Interviewer: What surface does the binder cover?

Designer: The target is an M67 family metallopeptidase from the FCB group, possibly just one domain of it. The binder, a 70-residue minibinder, lays two helices over a partly hydrophobic target helix and its neighbouring loops. All structures and outcomes here are computed, with verdicts resting on interface predictions and not on measured affinities.

Interviewer: The target sequence is: MIDTGDRKTIRNPQKHDTDAKTSGYESDISMIVRISRTLQDAITGHAMAEYPYECCGYITGTDNSATWTAHRSRNIQNELHADDPVRYPRDARTAYVFDPESMERLLGGVFDDPNTRVVGLYHSHPDHPAYFSEKDSEEALTGWFDPEPFYFVVSVEAKDVRDIRAFRWLKEKDRFEMLKVEIVG

The starting binder is: MRTKEEIRKEFDAYKKEGVEIHKKQIANKTEHPDDEEGKEPRKLMKILNAEKKAVREKLKALKAEYAALQ

A model of the two together, with the target as the first chain:
Amino acid sequence: MIDTGDRKTIRNPQKHDTDAKTSGYESDISMIVRISRTLQDAITGHAMAEYPYECCGYITGTDNSATWTAHRSRNIQNELHADDPVRYPRDARTAYVFDPESMERLLGGVFDDPNTRVVGLYHSHPDHPAYFSEKDSEEALTGWFDPEPFYFVVSVEAKDVRDIRAFRWLKEKDRFEMLKVEIVG
Amino acid sequence: MRTKEEIRKEFDAYKKEGVEIHKKQIANKTEHPDDEEGKEPRKLMKILNAEKKAVREKLKALKAEYAALQ
């Protein structure tokens, strides 16, 4: 259950702009996650299809990201809002909730294939940057995940993808870290 | 000594439990700014979150046990 109502325009700029020889610049580069064009197309296609509403889903695969496959979930936030707008004051433009059937698939993962697991989740931010809010972090740490998957956020505006970012928990730093997404192939 | 079938049945049972917790989380969801200590929806959500996490950990362990059998 994720609340994304705290949309912020903050994009973490790279702070290592100085090109000193000490290479602190390169050692400070955020981690990179490499994904296939097929996965990128699946996630961004889902985000564009649901615009102006948030999409959501999960990703399965092995340690080799070339195997990663997206699975769409139905975002039921609009149904919750329509049924009880006092309890659920946001609609799907700014929030998402996985439907129970896709949650069942997410929890079960790919049980019949011992080499595959749920490696990530994704959702979109229509008309907002691809940030990971404090509420997203809290939900990820307390209610949603084991193991520590990648979280992909897709920024989409007027059915155009503006950005895709990934986030992952770093135990050593006790925080989520943003990763740059690179496309392979 | 457990068979693959016994592990799968337990896995399926915990998966169903996780879905029921998710449904309870949906029913209990609130975005009230004045949600504070002592309010039943917030206390229940913390309990449900912990229960769902425990279910996920159990599912992970069962999958690992299943994969360890040939």

Each candidate faces the incumbent, the best design so far. What about the binder edits p.Lys15Ser, p.Gly18Pro, p.Glu31Asp and p.Leu59Met?

Designer: That candidate is far inferior by the score. In the first helix, Ser15 loses lysine's contacts with target Glu104 and Gly108, and Pro18 may distort the backbone. Loop residue 31 switches its salt bridge from target Arg90 to Arg87, while Met59 in the second helix only grazes target Leu107. The pose shifts, and no single edit can be blamed.

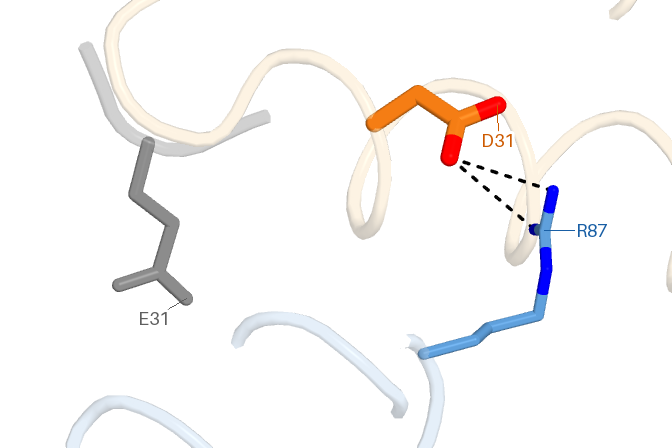
p.Glu31Asp near target Arg87, with the old binder overlaid on the new pose, the old side chain gray, the new one orange and target residues blue. Each close-up shows one of several predicted models, with close polar atoms joined by dashes; only those that persist from model to model count as bonds in the text.

Interviewer: What does p.Arg56Tyr do in the second helix?

Designer: It is expected to enhance affinity, and becomes the incumbent. Arginine hydrogen-bonds to the backbone of target Phe145 and lies against Asp146. Tyrosine gives those up but touches target Leu107, Trp144 and Phe145, suggesting that this hydrophobic patch suits a ring better than a charge.

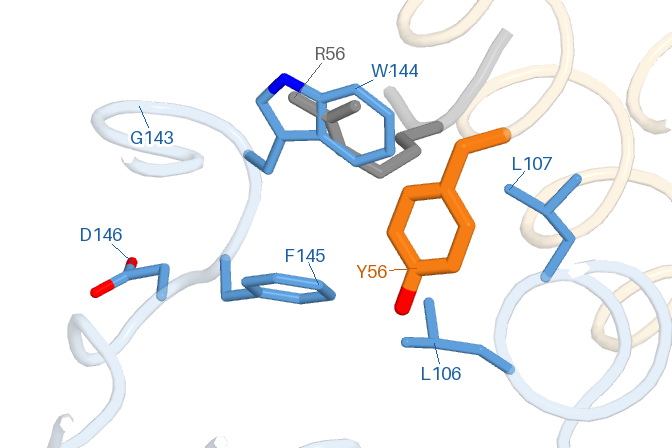
p.Arg56Tyr among target Leu107, Trp144, Phe145 and Asp146.

Interviewer: And p.Ile26Glu with p.Tyr56Phe?

Designer: The pair comes out far behind in the prediction. Phe56 keeps tyrosine's partners. Ile26, late in the first helix, rests on target Leu80 and Val97 and makes a backbone hydrogen bond to Tyr88. Glutamate loses all that and sits near the like-charged target Glu139 in a shifted pose. It is the likelier cause, though not isolated.

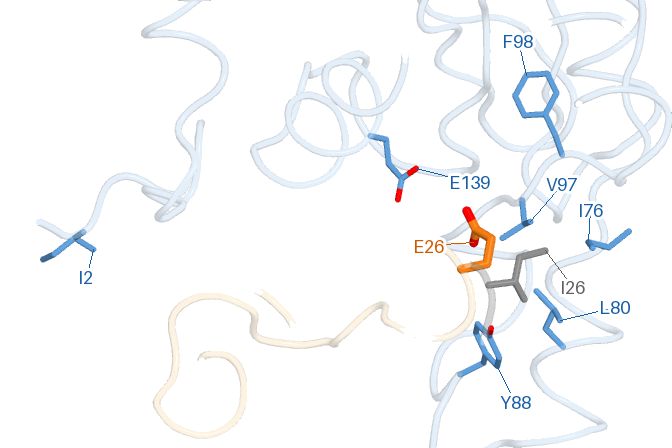
p.Ile26Glu with target Leu80, Tyr88, Val97 and Glu139.

Interviewer: How do p.Gly18Ser, p.Pro33Val, p.Lys52Met and p.Lys53Leu fare?

Designer: Together they are expected to hurt considerably. In the second helix, Met52 trades target Met103 for Leu107, and both it and Leu53 keep touching target Trp144. Position 18 remains marginal and loop position 33 stays off the target. The pose moves, but these contacts don't explain the drop.

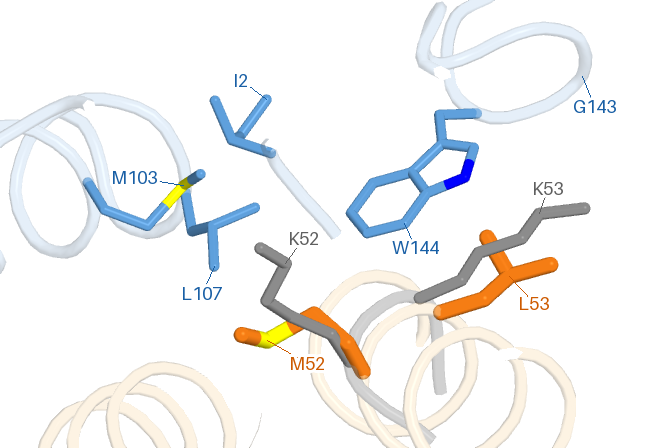
p.Lys52Met and p.Lys53Leu beside target Met103, Leu107 and Trp144.

Interviewer: What of p.Lys15Val, p.Lys29Tyr, p.Lys52Phe and p.Tyr66Lys?

Designer: This candidate outperforms the incumbent in silico, so all four edits carry forward. Val15 reaches target Leu107, and Phe52 adds that residue to its contacts with target Met103 and Trp144. In the loop, Tyr29 removes a positive charge near target Lys135 and hydrogen-bonds to Gln77. Near the binder's end, Lys66 keeps tyrosine's contact with target Phe111, adding a salt bridge to Asp112 and hydrogen bonds to both backbones. The pose shifts too, so this comparison can't divide the credit.

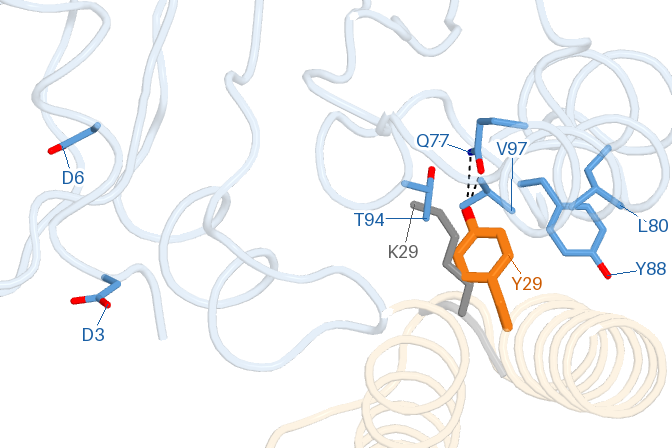
p.Lys29Tyr near target Gln77, Tyr88 and Thr94.

Interviewer: Take p.Lys60Arg with p.Ala67Pro, both in the second helix.

Designer: They are inferior by the score. Arg60 preserves the salt bridge with target Asp146, but Pro67 loses alanine's faint contact with target Pro114, and binder Lys66 stops resting on target Phe111. Proline cannot donate a backbone hydrogen bond and may unsettle the helix end, although the arginine could also contribute.

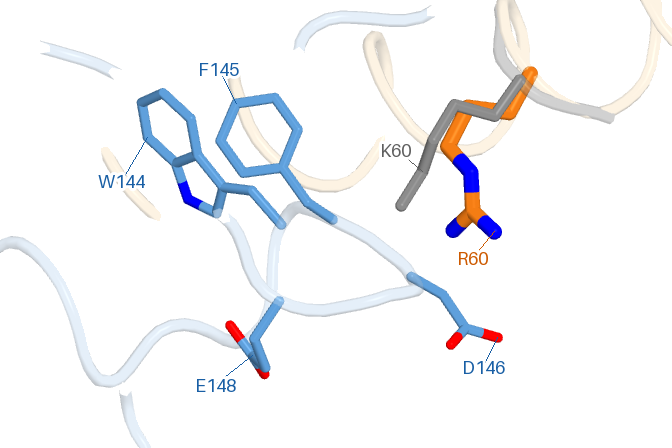
p.Lys60Arg beside target Trp144, Phe145 and Asp146.

Interviewer: What happens with the reversion p.Lys66Tyr?

Designer: It is expected to reduce affinity. Tyrosine still touches target Phe111, but the backbone hydrogen bonds and the salt bridge to target Asp112 disappear. This isolates a contribution from Lys66, probably because lysine offers both a carbon chain for the ring and a charge for the acid.

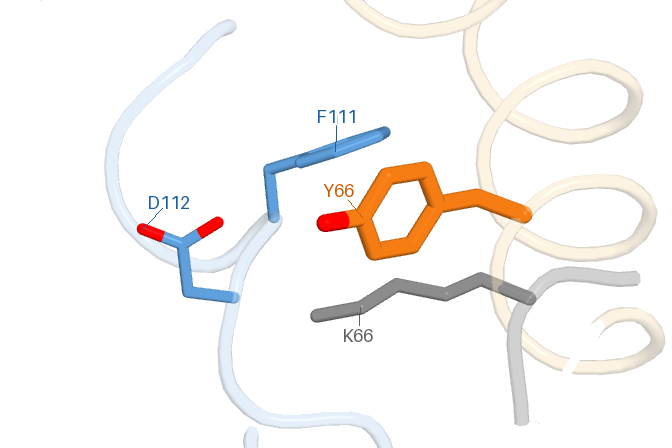
p.Lys66Tyr with target Phe111 and Asp112.

Interviewer: And p.Arg8Glu, early in the first helix?

Designer: It underperforms in silico. Both side chains lie against target Phe111, but arginine's salt bridge with target Asp112 becomes a meeting of like charges. Binder Lys66 also loses its hydrogen bond to that residue's backbone. This corner appears to prefer positive partners.

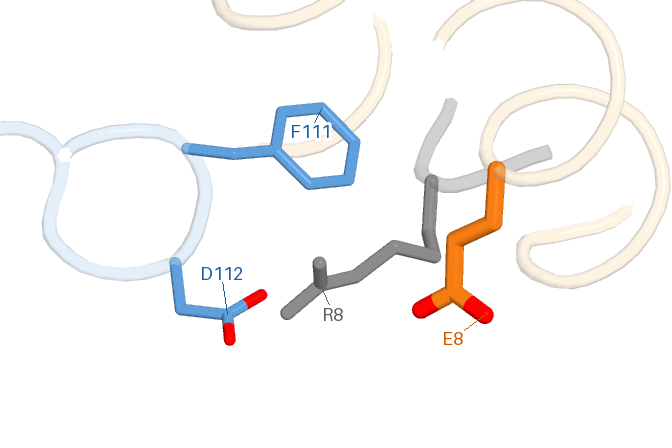
p.Arg8Glu next to target Phe111 and Asp112.

Interviewer: How about p.His22Tyr with p.Pro41Ser?

Designer: That pair comes out ahead in the prediction and becomes the incumbent. In the first helix, Tyr22 retains histidine's hydrogen bond to the target Phe98 backbone and its contact with Met103, while the larger ring also covers Phe98 and Pro100. The pose shifts, returning binder Ile26 to target Leu80. Position 41 has no stable target contact either way, but removing a proline could help the second helix, so the credit is uncertain.

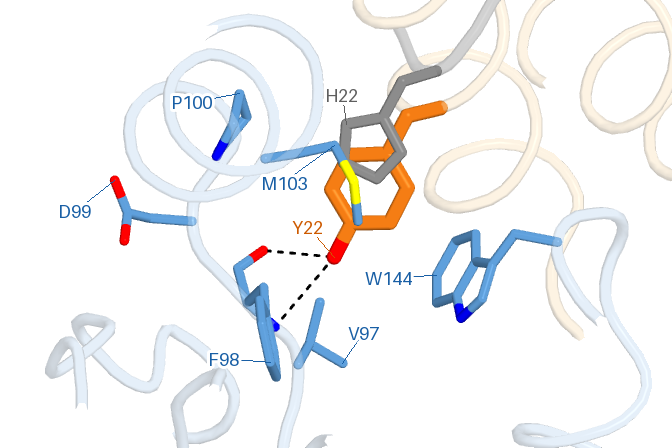
p.His22Tyr among target Phe98, Pro100 and Met103.

Interviewer: What do p.Asn28Ile and p.Phe52Glu do?

Designer: The prediction is about level, and the incumbent stays. Ile28, ending the first helix, loses a backbone hydrogen bond to target Arg87, though binder Glu31 gains one. Glu52 keeps target Trp144 but loses Met103 and Leu107. Unless the edits offset each other, the ring at 52 matters less than its contacts suggest.

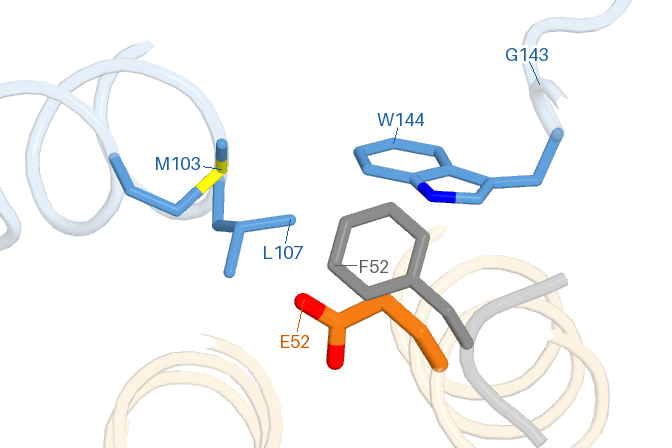
p.Phe52Glu with target Met103, Leu107 and Trp144.

Interviewer: What about p.Lys60Met alone?

Designer: It is expected neither to help nor to hurt. Lysine's hydrogen bond to the target Asp146 backbone goes, and methionine merely brushes target Val110. That bond seems dispensable, so the incumbent stands.

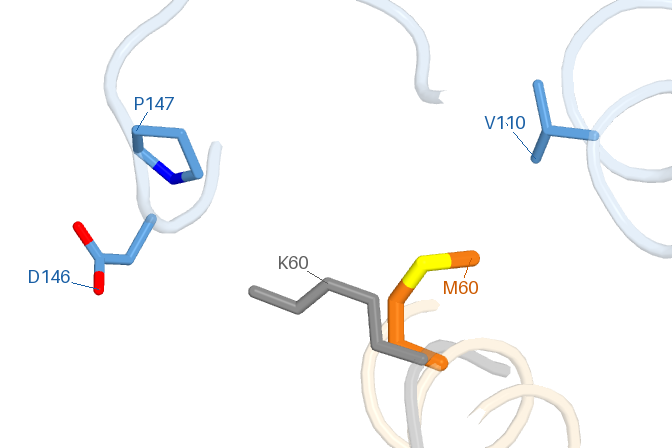
p.Lys60Met near target Val110 and Asp146.

Interviewer: Consider p.Tyr22Leu, p.Glu31Asp, p.Asn49Lys and p.Leu59Ile.

Designer: They underperform by a wide margin in silico. Leu22 still touches target Pro100 and Met103 but has no hydroxyl for the Phe98 backbone. Ile59 loses most of leucine's hold on target Leu107. Asp31 keeps the salt bridge to target Arg90 and adds one to Lys135, while Lys49, in the second helix, comes only into faint reach of target Glu138 and Glu139. The losses at 22 and 59 are plausible causes, though the whole pose moves.

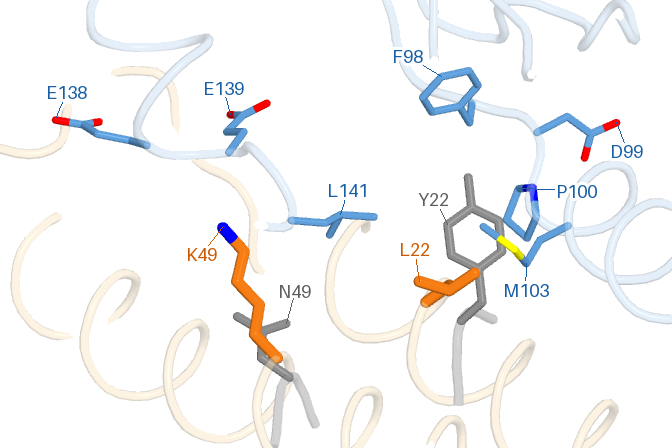
p.Tyr22Leu and p.Asn49Lys with target Phe98, Pro100, Met103, Glu138 and Glu139.

Interviewer: And p.Asn28Met?

Designer: It is roughly equal by the score and isn't retained. Methionine keeps the hydrogen bond to target Arg87, which comes from the binder's backbone and so probably asks little of the side chain.

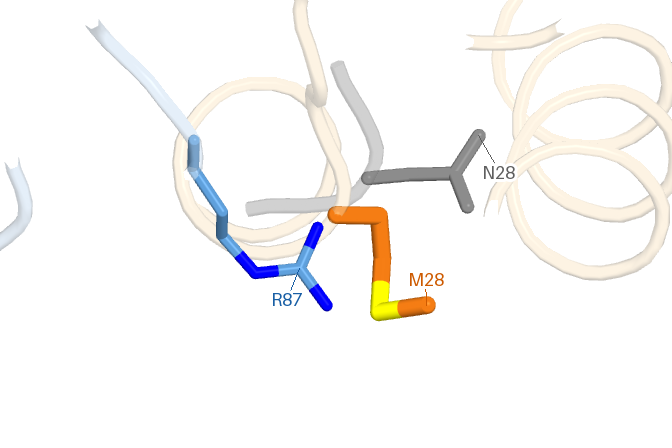
p.Asn28Met beside target Arg87.

Interviewer: How does p.Lys23Ile fare in the first helix?

Designer: Predicted affinity is essentially unchanged, so lysine stays. Both residues rest on target Pro100, suggesting that either carbon chain serves and the charge adds little.

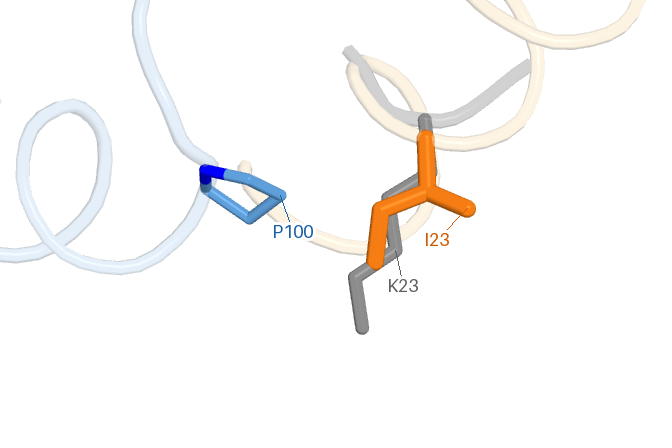
p.Lys23Ile against target Pro100.

Interviewer: What about p.Tyr22Arg, p.Glu57Tyr, p.Lys63Gly and p.Lys66Ala?

Designer: That candidate is expected to reduce affinity sharply. Arg22 keeps only target Met103. In the second helix, Gly63 gives up lysine's hydrogen bonds to the backbones of target Val110, Asp113 and Thr116, along with most of its packing. Ala66 loses its hydrogen bonds and the salt bridge to target Asp112. Tyr57 removes a like charge near target Asp146 and touches Trp144, but any benefit appears swamped by the combined losses.

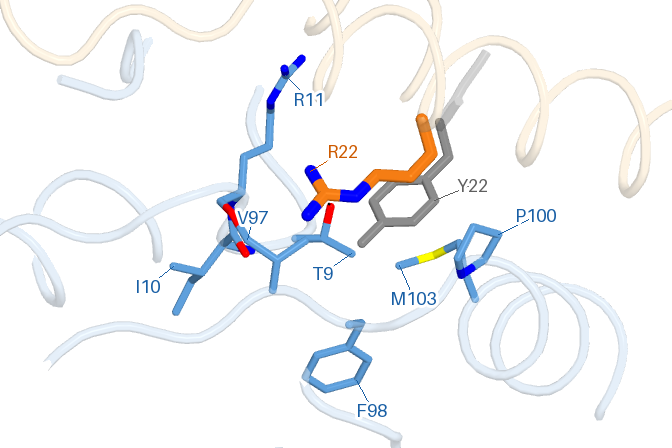
p.Tyr22Arg with target Phe98, Pro100 and Met103.

Interviewer: And p.Glu10Asp, p.Thr30Asn, p.His32Ser and p.Phe52Trp?

Designer: They come out about even in the prediction, and none is kept. Trp52 meets the same target residues as phenylalanine: Met103, Leu107 and Trp144. Position 10 stays off the interface. In the loop, Asn30 leans more on target Arg87, and Ser32 remains peripheral. The extra bulk at 52 brings no evident gain.

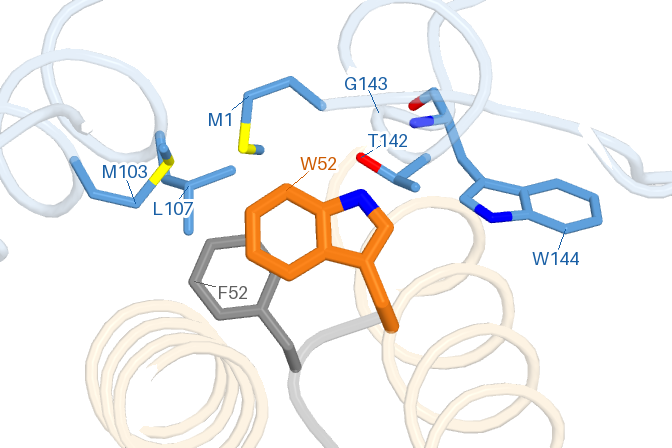
p.Phe52Trp among target Met103, Leu107 and Trp144.

Interviewer: Which design is best overall?

Designer: The incumbent carrying p.Lys15Val, p.His22Tyr, p.Lys29Tyr, p.Pro41Ser, p.Lys52Phe, p.Arg56Tyr and p.Tyr66Lys. It is far superior to the start by the score, and its interface is confidently predicted.

Its sequence is: MRTKEEIRKEFDAYVKEGVEIYKKQIANYTEHPDDEEGKESRKLMKILNAEFKAVYEKLKALKAEKAALQ

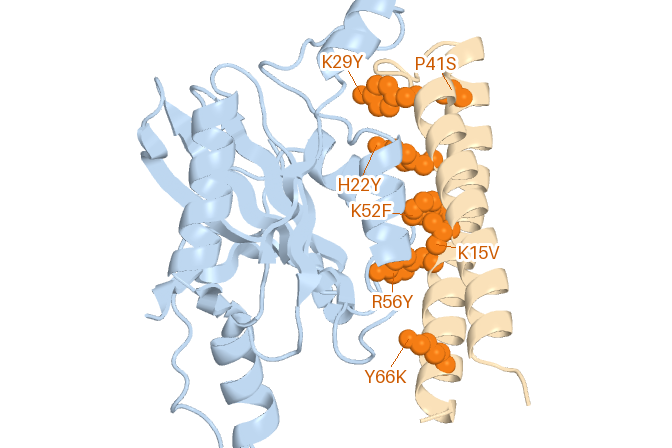
The final complex, with the target pale blue, the binder pale orange and side chains that differ from the start as orange spheres.

Interviewer: What does this target want from a binder?

Designer: The predictions favor hydrophobic cover in the middle, with polar anchors on either side. Edits made alone support an aromatic ring at binder position 56, over target Leu107 and Trp144, and positive side chains at 8 and 66, beside target Phe111 and Asp112.

Grouped edits point, less firmly, to tyrosine at binder 22, whose ring and hydroxyl engage target Phe98, and lysine at 63, which bonds to the target's loop backbone. They also suggest aliphatic residues at 26, against target Leu80 and Val97, and at 15 and 59, against target Leu107. Binder positions 23, 28, 52 and 60 look more tolerant.

The predictions argue against an acid facing target Asp112 and, more tentatively, against an acid at binder 26, new prolines in the helices, and side chains at 22 or 63 that give up their hydrogen bonds to the target's backbone.